The target was a bacterial protein containing a polymerase beta nucleotidyltransferase domain, and the sequence used may cover only one domain of it.

Target sequence: MILRDKDKQVLTLLFSSINSPIEVIAYGSRVNNTAHEGSDLDLVIRTKNHEPISLSIYSNLVEKIRQSNIPFLVELRDWNTLPTSFHKQIEKNCTIIYSNIN

The site spanned a helix, a short strand and their neighbouring loops and turns. The binder was a nanobody of 122 residues.

Starting sequence: QVQLQESGGGLVQPGGSLRLSCAASGFDFEYNTMSWVRQAPGEGREWVSYITLYYGLKYYARSVKGRFTIARDNVKNTLYLLMDSLKSDDTAVYYCARTGGTNAPGLRYRHWGQGTQVTVSS

Modelled complex:
């Protein structure tokens, strides 16, 4: 996966503000060897039980990502808002970049 | 093939209102963040507003906040911009754009429409 350590540190700090069990998964070009340093970063968040995150938590993360100094596009999706075909595409080639699930 | 078709621009007096529409095809509209961007004559492109995928969270540039409202209809695959209290400074070509990210606007857009002209003249 192509992701600078300093950008990963920024993202980790953003996600660590969530007190409930979550994982954040990268997929797309940065995981499948078709990316460069400026490529989009596609992320999906899911909870321990795979329920949608609360709207307040999602909107807080959106705001923090908006205010970040990450120099490329970051898209954060909620796993449970995506169709099953999208889940299958993500699972083919993905990397966990943050987890507080034991 | 991705297509974005803007409409609803025109000539309006200061203080007037317009409703812009953007018909989208060729991609999964519901699962994409969508933006409005404008370009005044002789200037660079300026981000106006975006609306996030699925939940539809709305964000605005400071220059338009409180006057403009972004909306989406995921059944009709259509993006809207409701513009109220228009000023001469709002004169520009307005573009619908497929946004590739949640973070700060202006980094990059995946696809653009052809634009619709809005002219606010005294």
């Amino acid at each position: 996966m192509i992701l600078r350590d300093k950008d990963k540190q920024v993202l980790t700090l953003l996600f660590s503000s969530i007190n409930s069990p979550i994982e954040v998964i990268a997929y797309g070009s940065r995981v499948n060897n078709t990316a460069h340093e400026g490529s989009d970063l596609d992320l999906v968040i899911r909870t321990k039980n795979h329920e949608p995150i609360s709207l307040s938590i999602y909107s807080n993360l959106v705001e923090k990502i908006r205010q970040s100094n990450i120099p490329f596009l970051v898209e954060l999706r909620d796993w449970n808002t995506l169709p099953t075909s999208f889940h299958k595409q993500i699972e083919k080639n993905c990397t966990i970049i943050y987890s507080n699930i034991n | 093939q991705v297509q974005l078709q803007e409409s609803g621009g025109g000539l309006v007096q200061p203080g007037g209102s317009l409703r812009l529409s953007c018909a989208a095809s060729g991609f999964d509209f519901e699962y994409n963040t969508m933006s409005w961007v404008r370009q005044a004559p002789g200037e660079g492109r300026e981000w106006v507003s975006y609306i996030t995928l699925y939940y539809g969270l709305k964000y605005y540039a400071r220059s338009v906040k409180g006057r403009f409202t972004i909306a989406r209809d995921n059944v009709k695959n259509t993006l809207y911009l409701l513009m109220d209290s228009l000023k001469s400074d709002d004169t520009a070509v307005y573009y619908c754009a497929r946004t590739g990210g949640t973070n700060a606007p202006g980094l990059r857009y995946r696809h653009w429409g052809q634009g619709t002209q809005v002219t606010v003249s005294s």

All structures and binding changes here were computed by a model, and none was measured. Residues are numbered sequentially along each chain, not by an antibody scheme. Each mutation was made in the best binder so far, called the template.

## Mutant 1: position 32 in CDR1

The binder carrying tyrosine in place of Asn32 was predicted to outperform the starting design, and became the template. The asparagine had no steady target contact, and the tyrosine only grazed the target's Arg77. The benefit may have been indirect: the binder's Tyr50 and Tyr55 gained hydrogen bonds to the target's Arg66 and Ile53 backbone, respectively, although its Tyr55 and Thr102 lost other contacts.

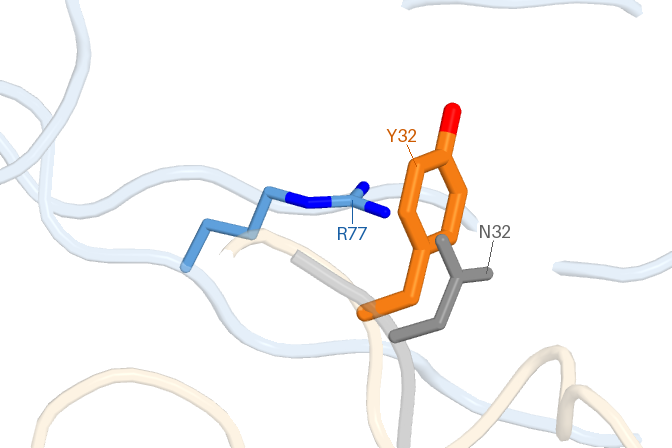
Tyrosine (orange) in place of Asn32 (gray), with the target's Arg77 in blue. Each close-up shows one of several predicted models, with close polar atoms joined by dashes; the discussion ignores those that don't recur across predictions.

## Mutant 2: position 54 in CDR2

With leucine in place of Tyr54, the modelled interaction was strongly favoured, and the mutation was carried forward. The tyrosine had rested against the target's Thr81, whereas leucine reached both Thr81 and Tyr58, suggesting that a compact, branched side chain fitted better between them. The binder's neighbouring Tyr55 gained a hydrogen bond to the target's Leu55 backbone, while its Arg110 lost a salt bridge to the target's Asp40.

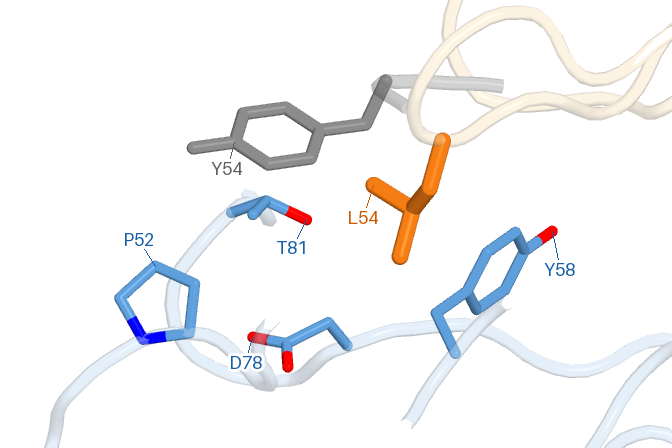
Leucine in place of Tyr54, with the target's Pro52, Tyr58, Asp78 and Thr81.

## Mutant 3: position 33 in CDR1

The model suggested that aspartate in place of Thr33 greatly hindered recognition of the target. Threonine had hydrogen-bonded to the target's Glu75 through both backbone and side chain. Aspartate lost those bonds and merely brushed the target's Tyr58, plausibly because a carboxylate is a poor partner for glutamate.

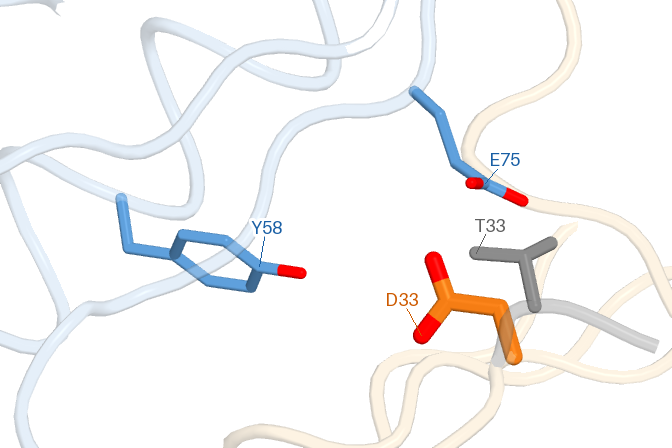
Aspartate in place of Thr33, with the target's Tyr58 and Glu75.

## Mutant 4: position 59 in CDR2

The computed effect of histidine in place of Tyr59 was highly unfavourable. Tyrosine had lain against Val62 and Arg66 on the target's helix. The mutant could not be placed reliably, so it is only an inference that the smaller, more polar ring covered this surface poorly.

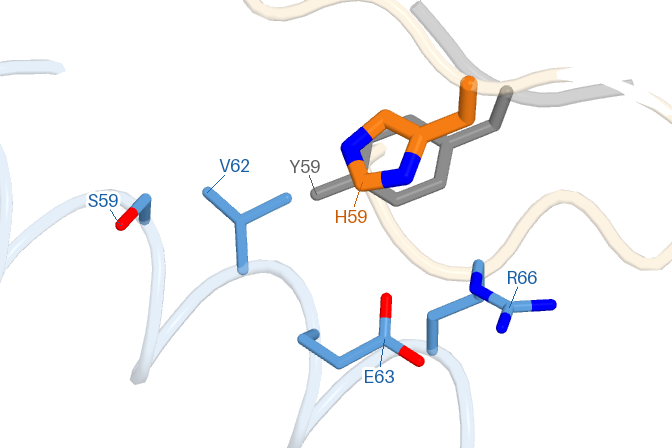
Histidine in place of Tyr59, with the target's Ser59, Val62, Glu63 and Arg66.

## Mutant 5: position 54 in CDR2

The binder carrying tryptophan in place of Leu54 fell far short of the template in predicted binding. Tryptophan kept contact with the target's Thr81 but exchanged Tyr58 for Pro52. Like the original tyrosine, it was probably too bulky to settle against Tyr58 as leucine did.

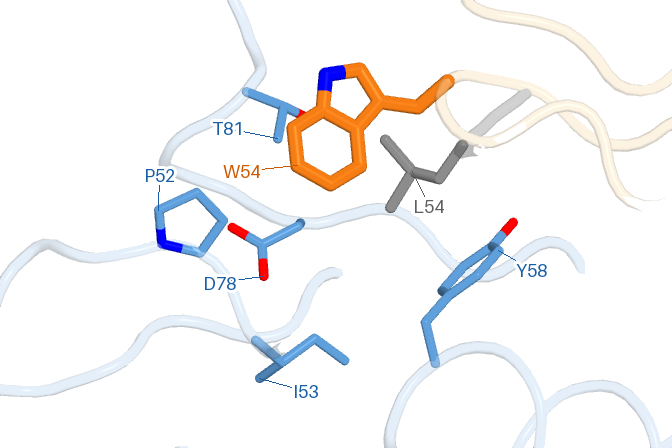
Tryptophan in place of Leu54, with the target's Pro52, Tyr58 and Thr81.

## Mutant 6: position 57 in CDR2

With tyrosine in place of Leu57, the modelled interaction was strongly disfavoured. Leucine had sat against the target's Tyr58 and Ser59, and the mutant yielded no dependable complex. The longer, rigid ring may have lacked room beside the helix.

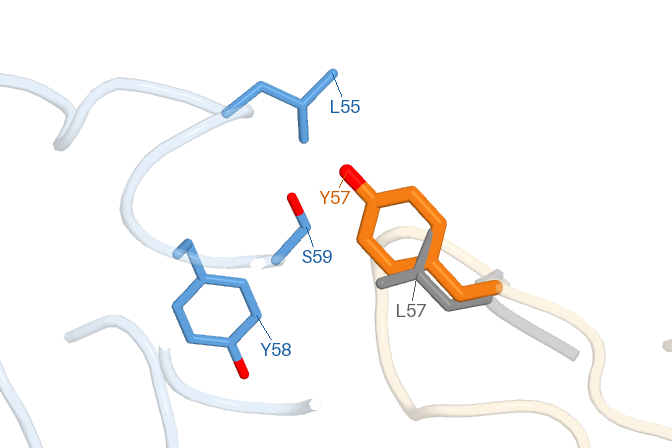
Tyrosine in place of Leu57, with the target's Leu55, Tyr58 and Ser59.

## Mutant 7: position 32 in CDR1

The model suggested that arginine in place of Tyr32 severely impaired recognition. Tyrosine had only skimmed the target's Glu75 and Arg77, yet the mutant's placement was uncertain. Repulsion from Arg77 was conceivable, but such light contacts did not explain so large a loss.

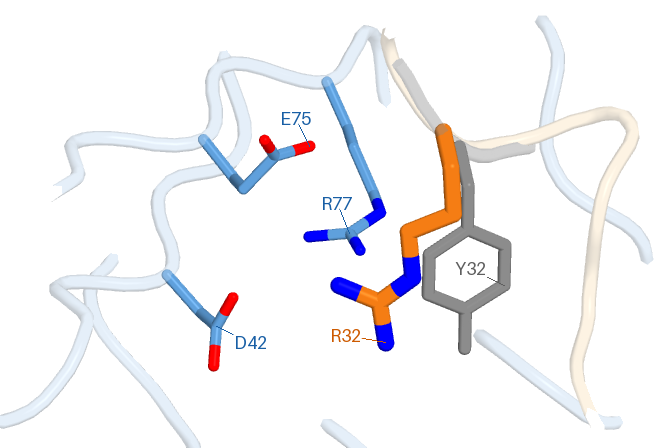
Arginine in place of Tyr32, with the target's Asp42, Glu75 and Arg77.

## Mutant 8: position 102 in CDR3

Tryptophan in place of Thr102 had a very unfavourable effect on predicted binding. Threonine had touched the target's Val62 and made a backbone-to-backbone hydrogen bond with Val74, whereas tryptophan found no steady partner. The binder shifted, and its Gly100 and Asn103 also lost contacts, as though the large ring could not fit between helix and strand.

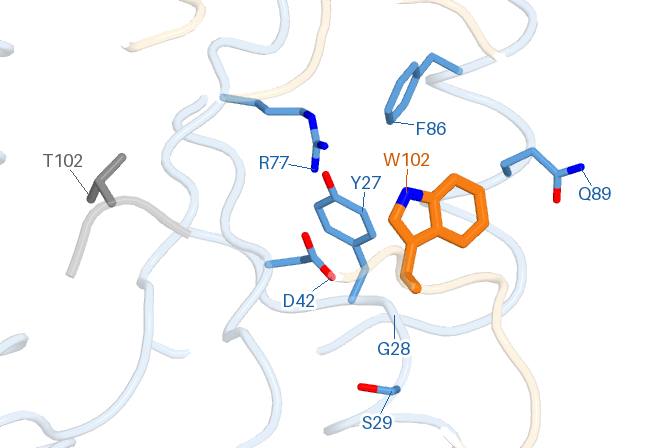
Tryptophan in place of Thr102, with the old binder laid onto the new pose near target residues including Tyr27, Asp42, Arg77 and Phe86.

## Mutant 9: position 100 in CDR3

The binder carrying tyrosine in place of Gly100 was predicted to underperform the template by a wide margin. The glycine backbone had hydrogen-bonded to that of the target's Glu75, and no trustworthy arrangement emerged for the mutant. A large side chain may have prevented that close approach.

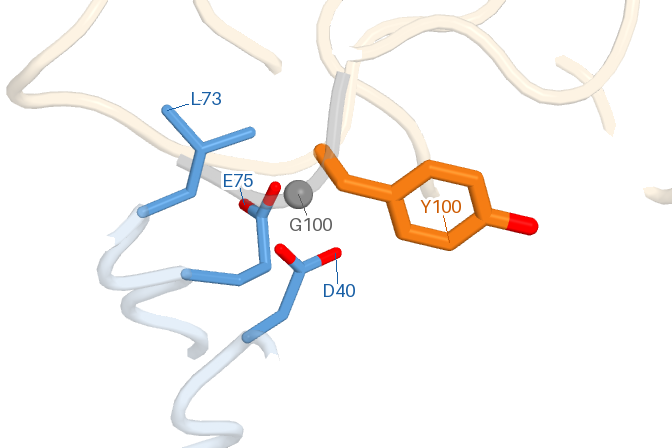
Tyrosine in place of Gly100, with the target's Asp40, Leu73 and Glu75.

## Mutant 10: position 33 in CDR1

With histidine in place of Thr33, the computed interaction was heavily disfavoured. The model could not position this mutant with confidence. Histidine can form hydrogen bonds, but its ring probably could not reproduce the geometry of threonine's small hydroxyl against the target's Glu75.

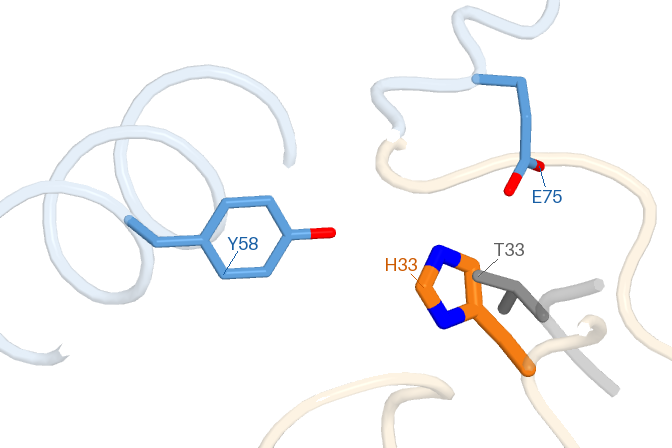
Histidine in place of Thr33, with the target's Tyr58 and Glu75.

## Mutant 11: position 59 in CDR2

The model suggested that aspartate in place of Tyr59 greatly weakened recognition. Aspartate could in principle pair with the target's Arg66, but no reliable complex emerged. Together with the histidine result, this implied that broad packing over the target's Val62 and Arg66 mattered more than polarity or charge.

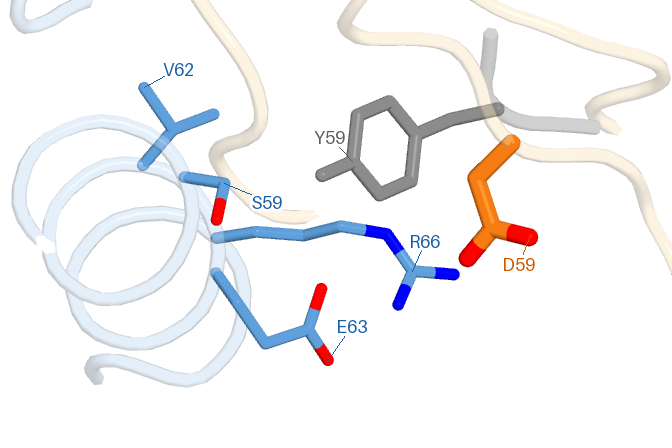
Aspartate in place of Tyr59, with the target's Ser59, Val62, Glu63 and Arg66.

## Mutant 12: position 32 in CDR1

The predicted effect of asparagine in place of Tyr32, a return to the starting residue, was strongly unfavourable. The binder's placement became uncertain, although the starting design had tolerated asparagine. Tyrosine's faint contacts with the target's Glu75 and Arg77 again offered little explanation; it may instead have supported the shape of the binder's loops.

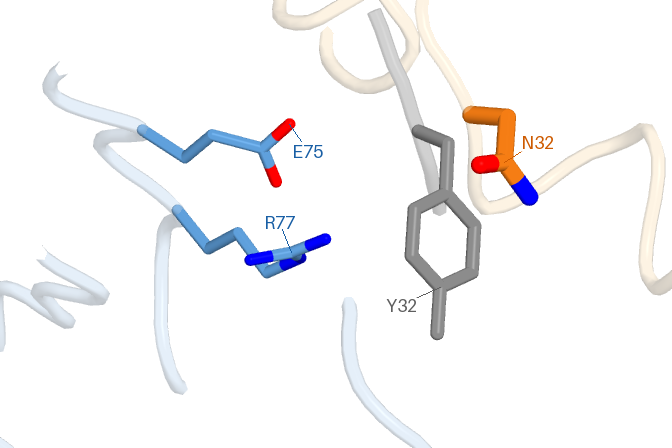
Asparagine in place of Tyr32, with the target's Glu75 and Arg77.

## Mutant 13: position 103 in CDR3

The binder carrying serine in place of Asn103 trailed far behind the template in modelled binding. Asparagine had nestled against the target's Ile65, Leu73 and Val74 and hydrogen-bonded to the backbone of Phe72 and Val74. Serine held no steady contact, perhaps being too short, and the binder's Gly100 also lost its backbone bond to the target's Glu75.

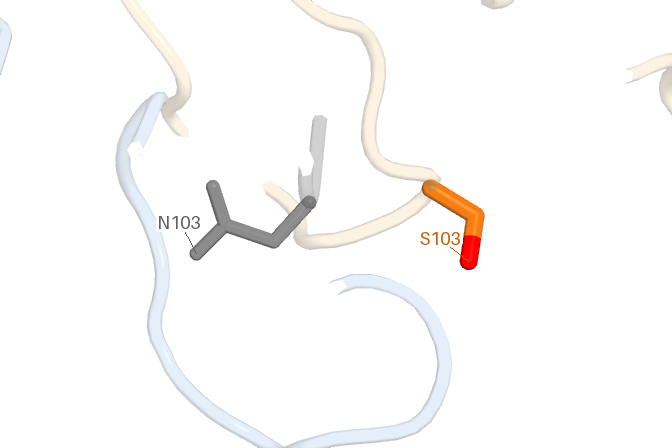
Serine in place of Asn103, with the old binder laid onto the new pose and no target residue close enough to draw.

## Mutant 14: position 33 in CDR1

With valine in place of Thr33, the predicted interaction was sharply disfavoured. No well-defined complex was obtained. Valine resembles threonine in shape but has a methyl instead of the hydroxyl, making this the clearest hint that the side-chain hydrogen bond to the target's Glu75 mattered.

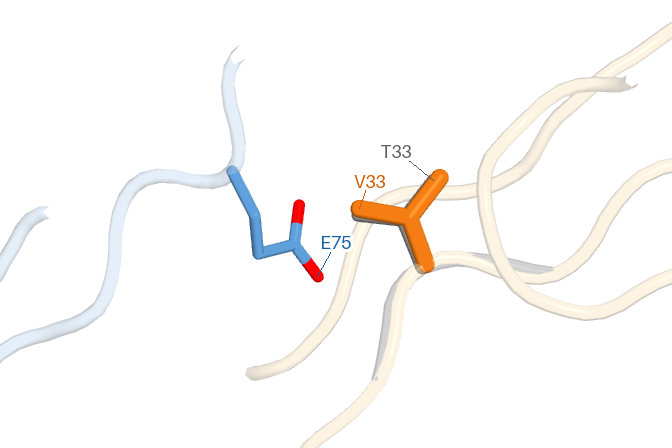
Valine in place of Thr33, with the mutant laid onto the template's pose beside the target's Glu75.

## Mutant 15: position 99 in CDR3

The model suggested that glycine in place of Thr99 enhanced recognition, and this mutant became the template. Threonine had only grazed the target's Glu75, and glycine was just as lightly engaged with Leu73, so the gain may have come from letting CDR3 rearrange. The binder's Gly100 and Thr102 gave up their backbone bonds to the target's strand, while Thr102 gained contact with the target's Ile65 and a hydrogen bond to its Ile70 backbone.

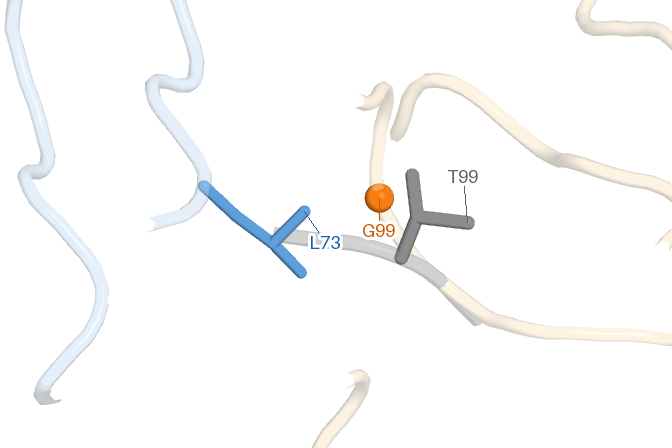
Glycine in place of Thr99, with the target's Leu73.

## Mutant 16: position 31 in CDR1

Asparagine in place of Tyr31 had a highly unfavourable effect on computed binding. Tyrosine had covered the target's Leu82, Pro83 and Phe86 while its backbone hydrogen-bonded to Arg77. Asparagine kept only a glancing contact with Arg77, and was presumably too small and polar for that hydrophobic patch.

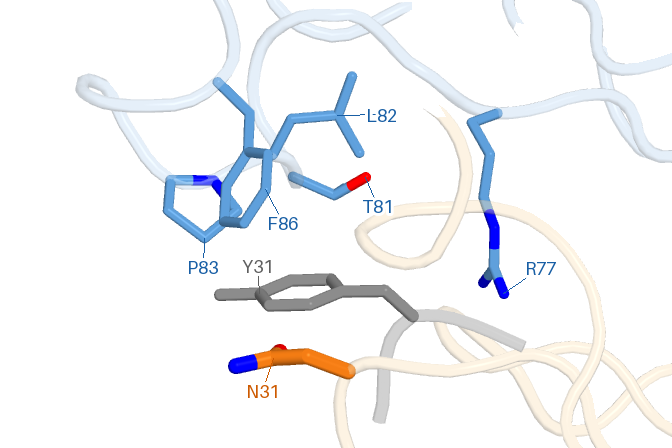
Asparagine in place of Tyr31, with the target's Arg77, Leu82, Pro83 and Phe86.

## What the predictions favoured

The best design carried tyrosine in place of Asn32, leucine in place of Tyr54 and glycine in place of Thr99. It was predicted to bind far better than the start, with a confidently modelled interface.

Final sequence: QVQLQESGGGLVQPGGSLRLSCAASGFDFEYYTMSWVRQAPGEGREWVSYITLLYGLKYYARSVKGRFTIARDNVKNTLYLLMDSLKSDDTAVYYCARGGGTNAPGLRYRHWGQGTQVTVSS

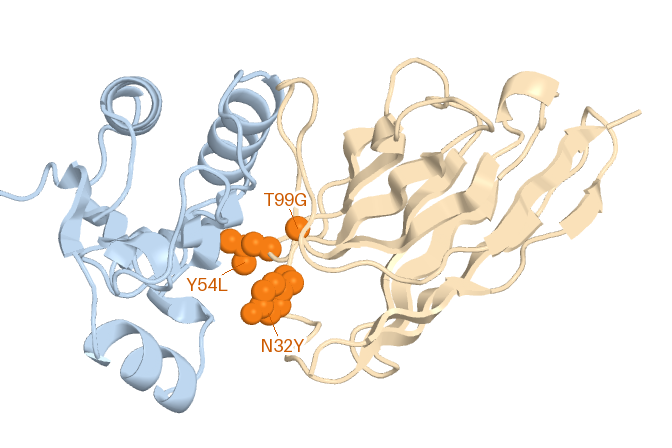
The whole final complex, with the target pale blue, the binder pale orange and the side chains that differ from the start as orange spheres.

In the binder's CDR1, the predictions favoured an aromatic residue at 31 over the target's hydrophobic patch, tyrosine at 32, and a small hydroxyl-bearing residue at 33 for the target's Glu75. In CDR2, they favoured leucines at 54 and 57 around the target's Tyr58, and tyrosine at 59 across the target's Val62 and Arg66. The binder's Tyr50 and Tyr55 also lined the interface but were never varied.

In CDR3, they favoured glycine at 99 and 100, threonine at 102 and asparagine at 103. The last three were tested only before the loop rearranged, and in the final design Asn103 made backbone bonds with the target's Arg66 and Ser68 instead. The changes to avoid, on these predictions, were large rings at binder positions 54, 57, 100 or 102, a shorter side chain at 103, loss of the hydroxyl at 33, and more polar or charged replacements for the tyrosines at 31, 32 and 59.